Biochemist: This site mixes exposed hydrophobic side chains with acidic ones, so a binder must cover greasy surface without stranding charges. The target is a plasmid pRiA4b Orf3-like domain-containing protein from Bacteroidales, and the binder is a nanobody, both numbered sequentially.

Target: MIDVRLSIVNSNPEIFRIISVDENINLQVFHEIIQASFEWSNVHSHFYRLSQTAVKNEEELTLGMAINTQNPIIYIYDLADFWTIEITLVNPKSEPYSKKPVCLTGQGKSPPEDAGGIINYSEVLELLSKHRLGNRQYPLIADWLGEDYNPNEFSCEQINQSFKNLVL

Starting nanobody: EVQLVESGGGLVQTGDSLRLSCAASGSNVNRKMMAWFRQAPGKQRELVARVRSSGSTYYADFAKVRFTISRDTAKQTVYLQMSSLRPEDTAVYYCAVLTPFKAYWGQGTQVTVSS

Predicted structure:
């Protein structure tokens, strides 16, 4: 098992997960774990970059072969929205965890995957803030996002429930 | 530009079921949230149900048990299956395609539930 950090690039406050995962899984399996870590539905294309080079065959490369301390793995989900996740090694030896992924800690609510990427999501949050202060110019933001939406809400229990639903 | 065409409304009896359909045309509709709203006589338009591009759904409290929203991405169509209809469900039902920044509306379809 290794501990890896999954961070949404350009998120502020930072949206991240630290998860324990089997380093012997291939990158196709790891893709499913990334999707579950952000409660996403895997309905768009994705790819990885290692040191500026796109990964050609995810099934032939393990997470342990791809991860190192000097160069993060870059994961891009949705070629229109470019949800970009930086993946770094936190602990090269994680004890004594099951072979299933486990959420150890994190920060920030999983963004809606149809928010249009991290830049648009930041604008969505500004619209929600203005709406809560009485700015009625964008009345549909509460219908779109949810009246009680809390962008700072986080629970490893929710992420671990998402991992339970994976078919690995 | 997104255009929306609702169908399936009509006059029904209390306890009946009815299925509303809304066909959307336009680019990138499948990446947007689709929703049903309703407006009863003398009331404000209210959300009935929504479905995100991911398939994630939300229902207003009055709709949670009796109504089901679904979408067909290949046809760019959203459905509202309504069951156990009551006179209080009488309204014009509007289909919408939503972003946080803009809404596209259909013309609406009348649903009338008689006792």
């Amino acid at each position: 098992m290794i501990d890896v950090r999954l961070s949404i690039v350009n998120s502020n406050p930072e949206i991240f997960r630290i998860i324990s995962v089997d380093e012997n899984i291939n990158l196709q399996v790891f893709h499913e774990i990334i999707q579950a870590s952000f409660e996403w539905s895997n309905v768009h294309s994705h790819f990885y970059r290692l040191s500026q080079t796109a990964v050609k065959n995810e099934e032939e490369l393990t997470l342990g072969m791809a991860i190192n301390t000097q160069n993060p793995i870059i994961y891009i989900y949705d070629l229109a929205d470019f949800w970009t996740i930086e993946i770094t090694l936190v602990n090269p030896k994680s004890e004594p965890y099951s072979k299933k992924p486990v959420c150890l800690t994190g920060q920030g609510k999983s963004p809606p995957e149809d928010a249009g990427g991290i830049i648009n999501y930041s604008e969505v949050l500004e619209l929600l803030s203005k709406h809560r202060l009485g700015n009625r110019q964008y009345p549909l933001i509460a219908d779109w996002l949810g009246e009680d939406y809390n962008p700072n809400e986080f629970s490893c229990e929710q992420i671990n429930q998402s991992f339970k639903n994976l078919v690995l | 530009e997104v255009q929306l065409v609702e169908s399936g409304g009509g006059l029904v009896q209390t306890g009946d079921s009815l299925r509303l359909s809304c066909a959307a045309s336009g680019s990138n509709v499948n990446r947007k949230m689709m929703a049903w709203f309703r407006q009863a006589p003398g009331k404000q338009r209210e959300l009935v149900a929504r479905v995100r591009s991911s398939g994630s759904t939300y229902y207003a409290d009055f709709a949670k048990v009796r109504f089901t929203i679904s979408r067909d991405t290949a046809k760019q169509t959203v459905y509202l299956q309504m069951s156990s209809l009551r006179p209080e469900d009488t309204a014009v039902y509007y289909c919408a395609v939503l972003t946080p920044f803009k809404a596209y509306w259909g013309q609406g379809t009348q649903v009338t539930v008689s006792s």

Structural biologist: All the structures and shifts in binding we discuss are computed, not measured. Each candidate is compared with the template, the best design so far.

Biochemist: What does T99G do in the nanobody's CDR3?

Structural biologist: Thr99 only grazes the target's Trp144. The candidate underperforms badly in silico, with no reliable pose. So faint a contact cannot explain that; perhaps glycine loosens the loop in this sequence.

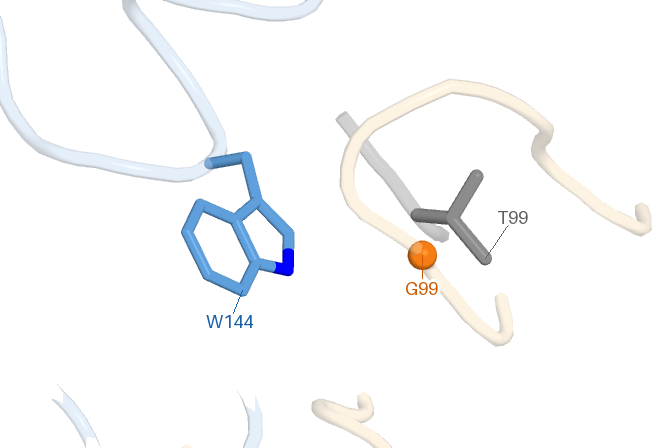
T99G beside Trp144, with the old side chain gray, the new one orange and target residues blue. Only one of the repeated predictions is pictured each time, with dashes for its possible hydrogen bonds; only those that persist from model to model count as bonds in the text.

Biochemist: And Y58K, in CDR2?

Structural biologist: Tyr58 has no stable contact with the target. Predicted binding is essentially unchanged, so the template stays. Lysine brushes the target's Gly146, while the nanobody's Arg50 loses its hydrogen bond to the Asp143 backbone.

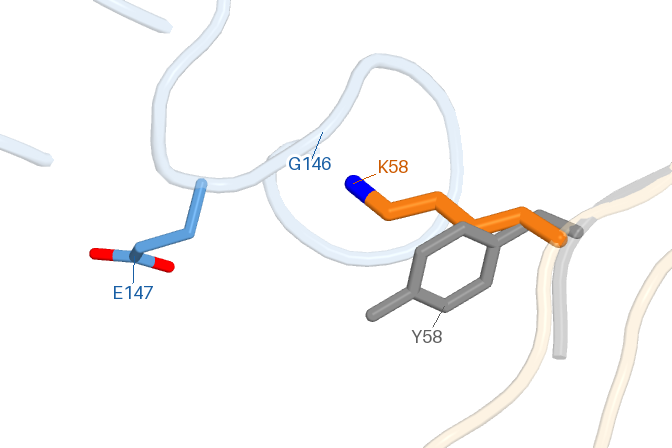
Y58K with target Gly146 and Glu147.

Biochemist: What about K32Y with M33T, in CDR1?

Structural biologist: Lys32 has no lasting contact, and Met33 rests against the target's Trp144. The pair is predicted to boost binding and enters the template. Tyr32 skims the target's Asp114, while Thr33 keeps the packing and hydrogen-bonds to Asp114 and Trp144.

Elsewhere on the nanobody, Arg50 shifts its backbone bonding from Asp143 to Trp144 and Leu145, Tyr58 settles against Gly146, and Arg52 loses its salt bridge to Asp114. A small hydroxyl-bearing residue plausibly suits this partly polar spot, but neither replacement can be credited alone.

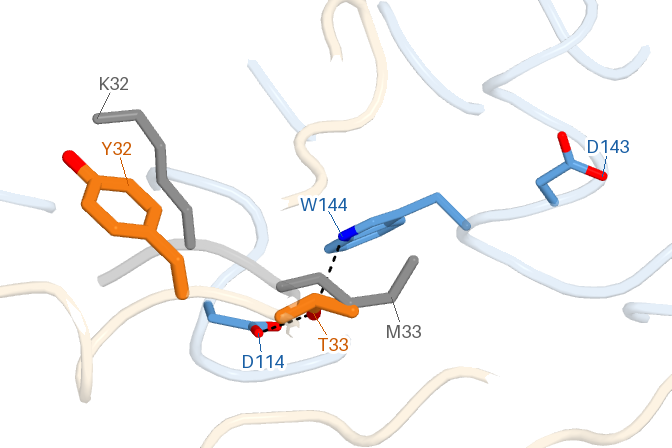
K32Y and M33T with target Asp114, Asp143 and Trp144.

Biochemist: How does R52Y fare in CDR2?

Structural biologist: Arg52 lies against the target's Pro112 and Trp144 and hydrogen-bonds to the latter's backbone. Tyrosine is predicted to diminish binding sharply, and no dependable pose emerges. A rigid, neutral ring may substitute poorly for a flexible cation on this acidic surface.

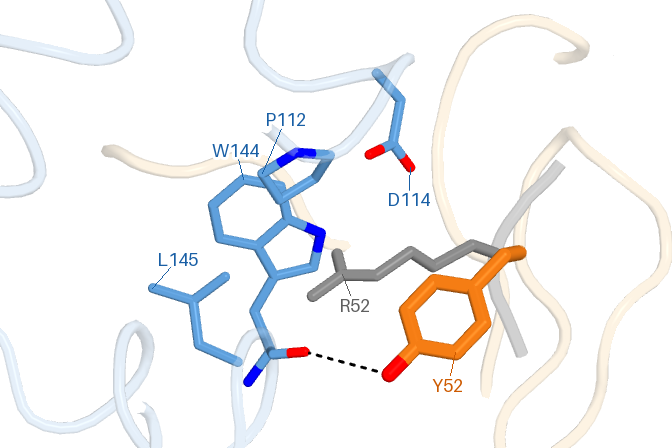
R52Y with target Pro112, Asp114, Trp144 and Leu145.

Biochemist: Suppose R31V in CDR1 is combined with Y58E?

Structural biologist: Arg31 packs and hydrogen-bonds with the target's His44 and forms salt bridges with Asp78 and Asp81. Tyr58 now covers Gly146 and bonds to the Glu147 backbone. This candidate underperforms severely in silico, with no convincing placement. Removing a cation and adding an anion near target carboxylates could both hurt.

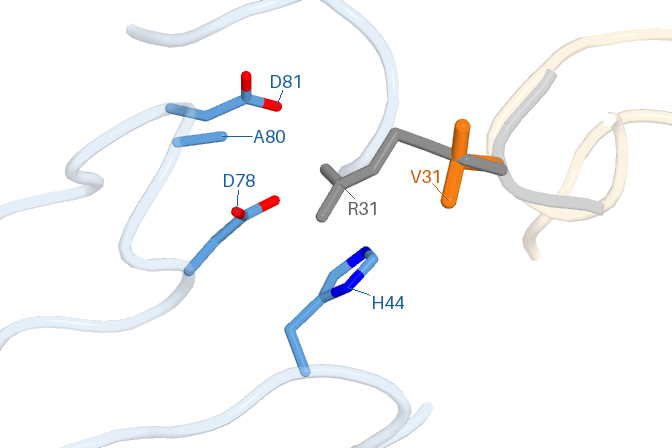
R31V, laid onto the earlier design's pose, with target His44, Asp78 and Asp81.

Biochemist: What happens with K102D, in CDR3?

Structural biologist: Lys102 makes only glancing contact with the target's Leu140. The candidate outperforms the template in silico and replaces it. Aspartate touches Leu140 just as lightly, so the contacts do not explain the gain.

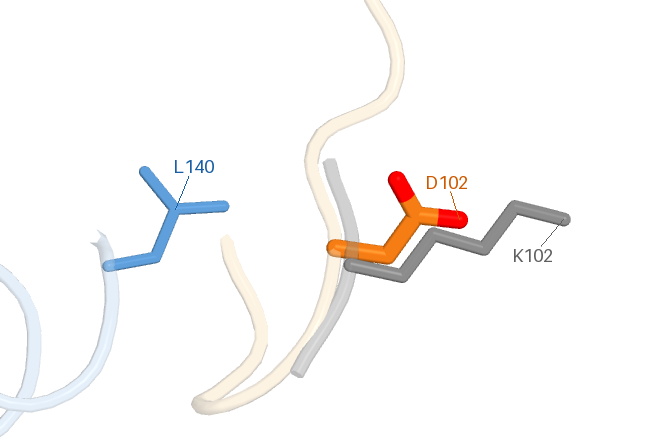
K102D with target Leu140.

Biochemist: And Y58D together with L98R?

Structural biologist: Tyr58 still meets the target's Gly146 and Glu147, while Leu98, in CDR3, nestles against Leu140, Asp143 and Trp144. The pair is predicted to diminish binding greatly and yields no trustworthy pose. Arginine may bury a charge in a greasy patch, or aspartate may repel Glu147; their effects cannot be separated.

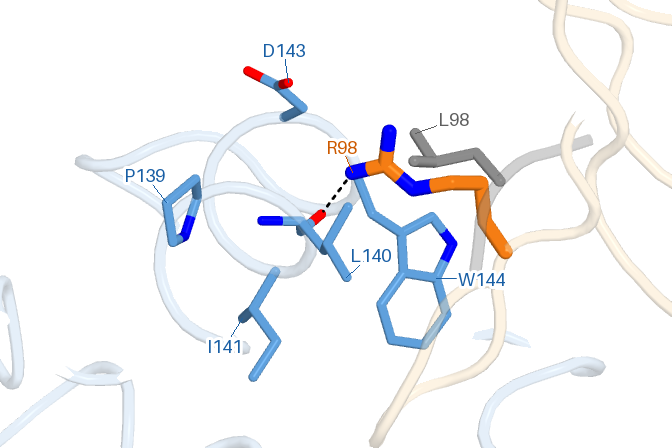
L98R with target Leu140, Asp143 and Trp144.

Biochemist: What does P100L do in CDR3?

Structural biologist: Pro100 sits against the target's Val124 and Trp144, with a backbone-to-backbone hydrogen bond to Ile141. Leucine underperforms by a wide margin in silico. It keeps the packing and reaches Ala115, but the backbone bond disappears, as does the nanobody's Leu98 contact with Leu140. Proline's ring probably holds the loop in shape.

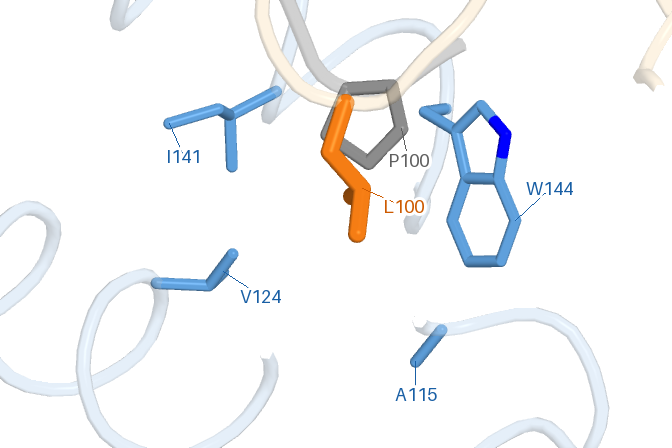
P100L with target Ala115, Val124, Ile141 and Trp144.

Biochemist: What about T99G on the present template?

Structural biologist: Here Thr99 grazes the target's Leu140 and Trp144. This time the replacement is predicted to boost binding greatly, and it is carried forward. Glycine's contacts are equally faint, while the nanobody's Arg31 gains packing against Val43 and Arg52 loses its packing against Trp144.

The template has acquired Tyr32, Thr33 and Asp102 since the earlier attempt. Glycine's backbone freedom may help only once these surroundings support the pose.

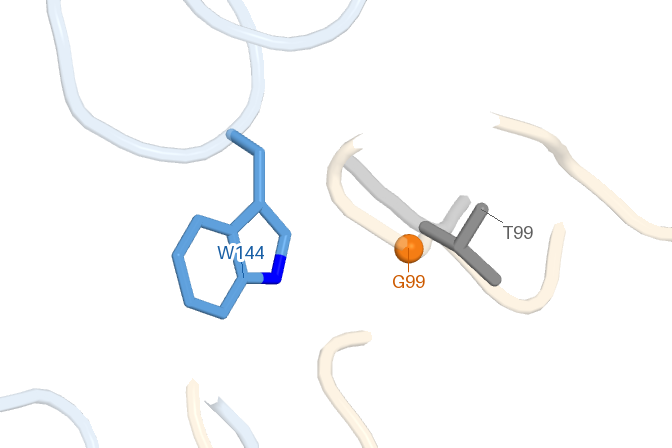
T99G with target Trp144.

Biochemist: And G99D at that same position?

Structural biologist: Gly99 only skims the target's Leu140 and Trp144. Aspartate is predicted to diminish binding steeply. It adds no contact, and the shifts at the nanobody's Arg31 and Arg52 reverse. Since threonine shows the same pattern, this loop arrangement may favor having no side chain here.

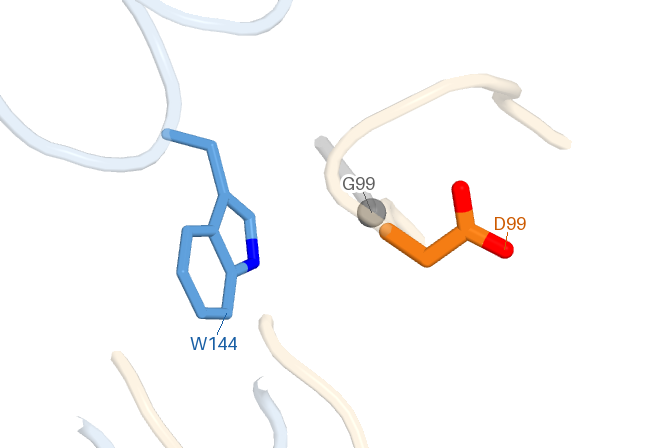
G99D with target Trp144.

Biochemist: How does F101V do, further along CDR3?

Structural biologist: Phe101 spans the target's Val124, Leu127, Tyr138 and Ile141. The candidate performs about equally in silico, and the template keeps phenylalanine. Valine retains only Tyr138, while the nanobody's Arg50 regains its bond to the Asp143 backbone. The ring's broad coverage seems dispensable, at least with valine.

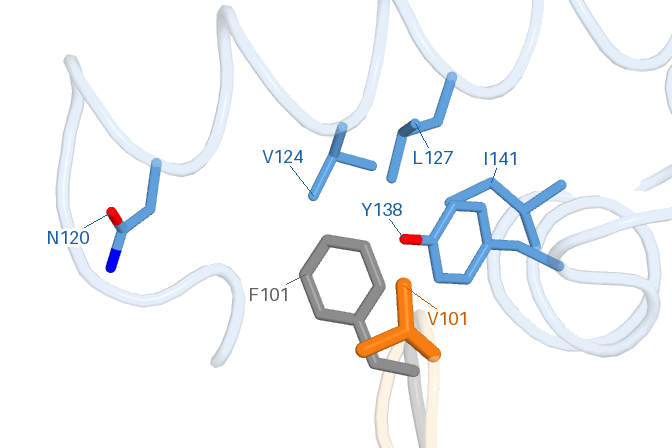
F101V with target Val124, Leu127, Tyr138 and Ile141.

Biochemist: What of T33H, in CDR1?

Structural biologist: Thr33 packs and hydrogen-bonds with the target's Trp144, and bonds to Asp114 through both side chain and backbone. Histidine underperforms drastically in silico, leaving no credible pose. Its stiff ring probably cannot fit where threonine or flexible methionine can.

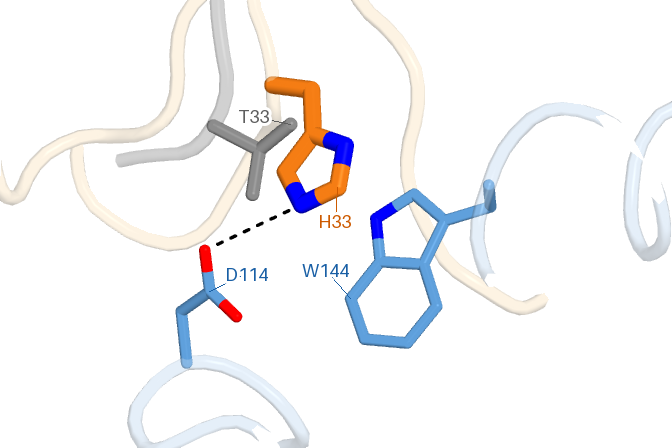
T33H with target Asp114 and Trp144.

Biochemist: And R52Y, now that the template has changed?

Structural biologist: Arg52 touches the target's Pro112 and bonds to the Trp144 backbone. Again, tyrosine is predicted to diminish binding heavily. It keeps that bond but loses Pro112, and the nanobody's Arg31, Tyr58 and Leu98 lose contacts with Val43, Glu147 and Leu140, respectively. The ring seems to unsettle the wider interface.

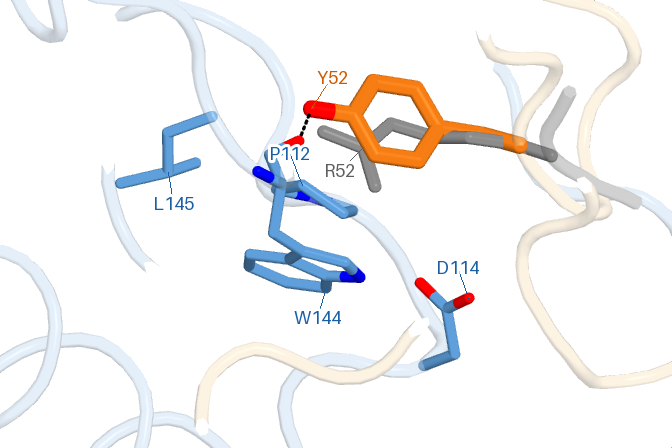
R52Y with target Pro112, Asp114, Trp144 and Leu145.

Biochemist: What does P100T do?

Structural biologist: Pro100 still contacts the target's Val124 and Trp144 and the Ile141 backbone. In silico, the candidate underperforms by a long way. Threonine adds packing against Ala115 and a hydrogen bond to Asn120, yet loses the Ile141 bond, just as leucine does. New contacts apparently cannot make up for proline's backbone geometry.

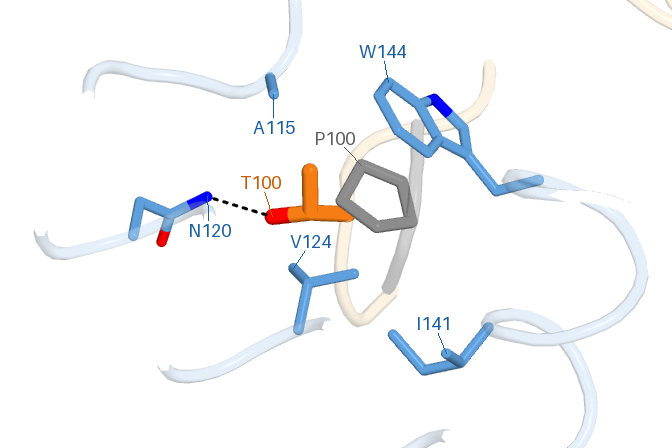
P100T with target Ala115, Asn120, Val124, Ile141 and Trp144.

Biochemist: And F101L?

Structural biologist: Phe101 covers the target's Val124, Leu127, Tyr138 and Ile141. Leucine is predicted to diminish binding. It keeps Tyr138 and Ile141, while the nanobody's Arg31 loses Val43. Valine covers less without a penalty, so shape may matter more than coverage.

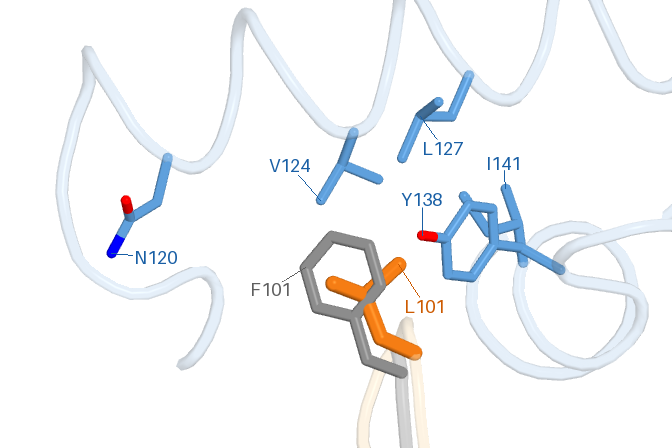
F101L with target Val124, Leu127, Tyr138 and Ile141.

Biochemist: What about S54D, in CDR2?

Structural biologist: Ser54 lightly touches the target's Glu39, Ser41 and Glu113. The candidate underperforms in silico. Aspartate still brushes Glu39 and Ser41 but leaves Glu113, suggesting repulsion from the glutamates.

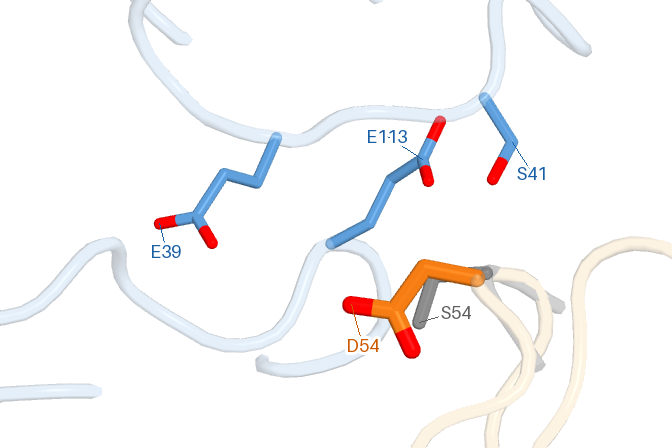
S54D with target Glu39, Ser41 and Glu113.

Biochemist: Which design comes out best overall?

Structural biologist: The one carrying K32Y, M33T, K102D and T99G. It far outperforms the starting nanobody in silico, and its interface is predicted with confidence.

Final nanobody: EVQLVESGGGLVQTGDSLRLSCAASGSNVNRYTMAWFRQAPGKQRELVARVRSSGSTYYADFAKVRFTISRDTAKQTVYLQMSSLRPEDTAVYYCAVLGPFDAYWGQGTQVTVSS

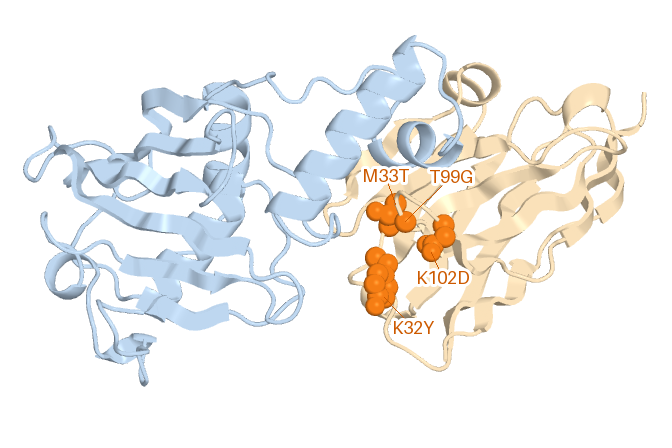
The final complex, with the target pale blue, the binder pale orange and side chains that differ from the start as orange spheres.

Biochemist: So what does this target want from a binder?

Structural biologist: The predictions favor surrounding the target's Trp144 with the nanobody's Thr33, Leu98 and Pro100: a small hydrogen-bonding residue that also reaches Asp114, a hydrophobic one against Leu140, and a proline that supports the backbone bond to Ile141. The nanobody's Arg50, Arg52 and Tyr58 bond to the target backbone from Trp144 to Glu147. At the edges, its Arg31 meets Val43 and His44, and Phe101 covers the hydrophobic patch around Tyr138, where valine serves about as well but leucine does not.

The predictions also favor Asp102, and Gly99 once the other retained replacements are present. They argue against rings at nanobody positions 33 and 52, replacing Pro100, and aspartate at 54 or 99. Acids at 58, arginine at 98 and loss of Arg31 are suspect too, though that evidence comes only from paired replacements.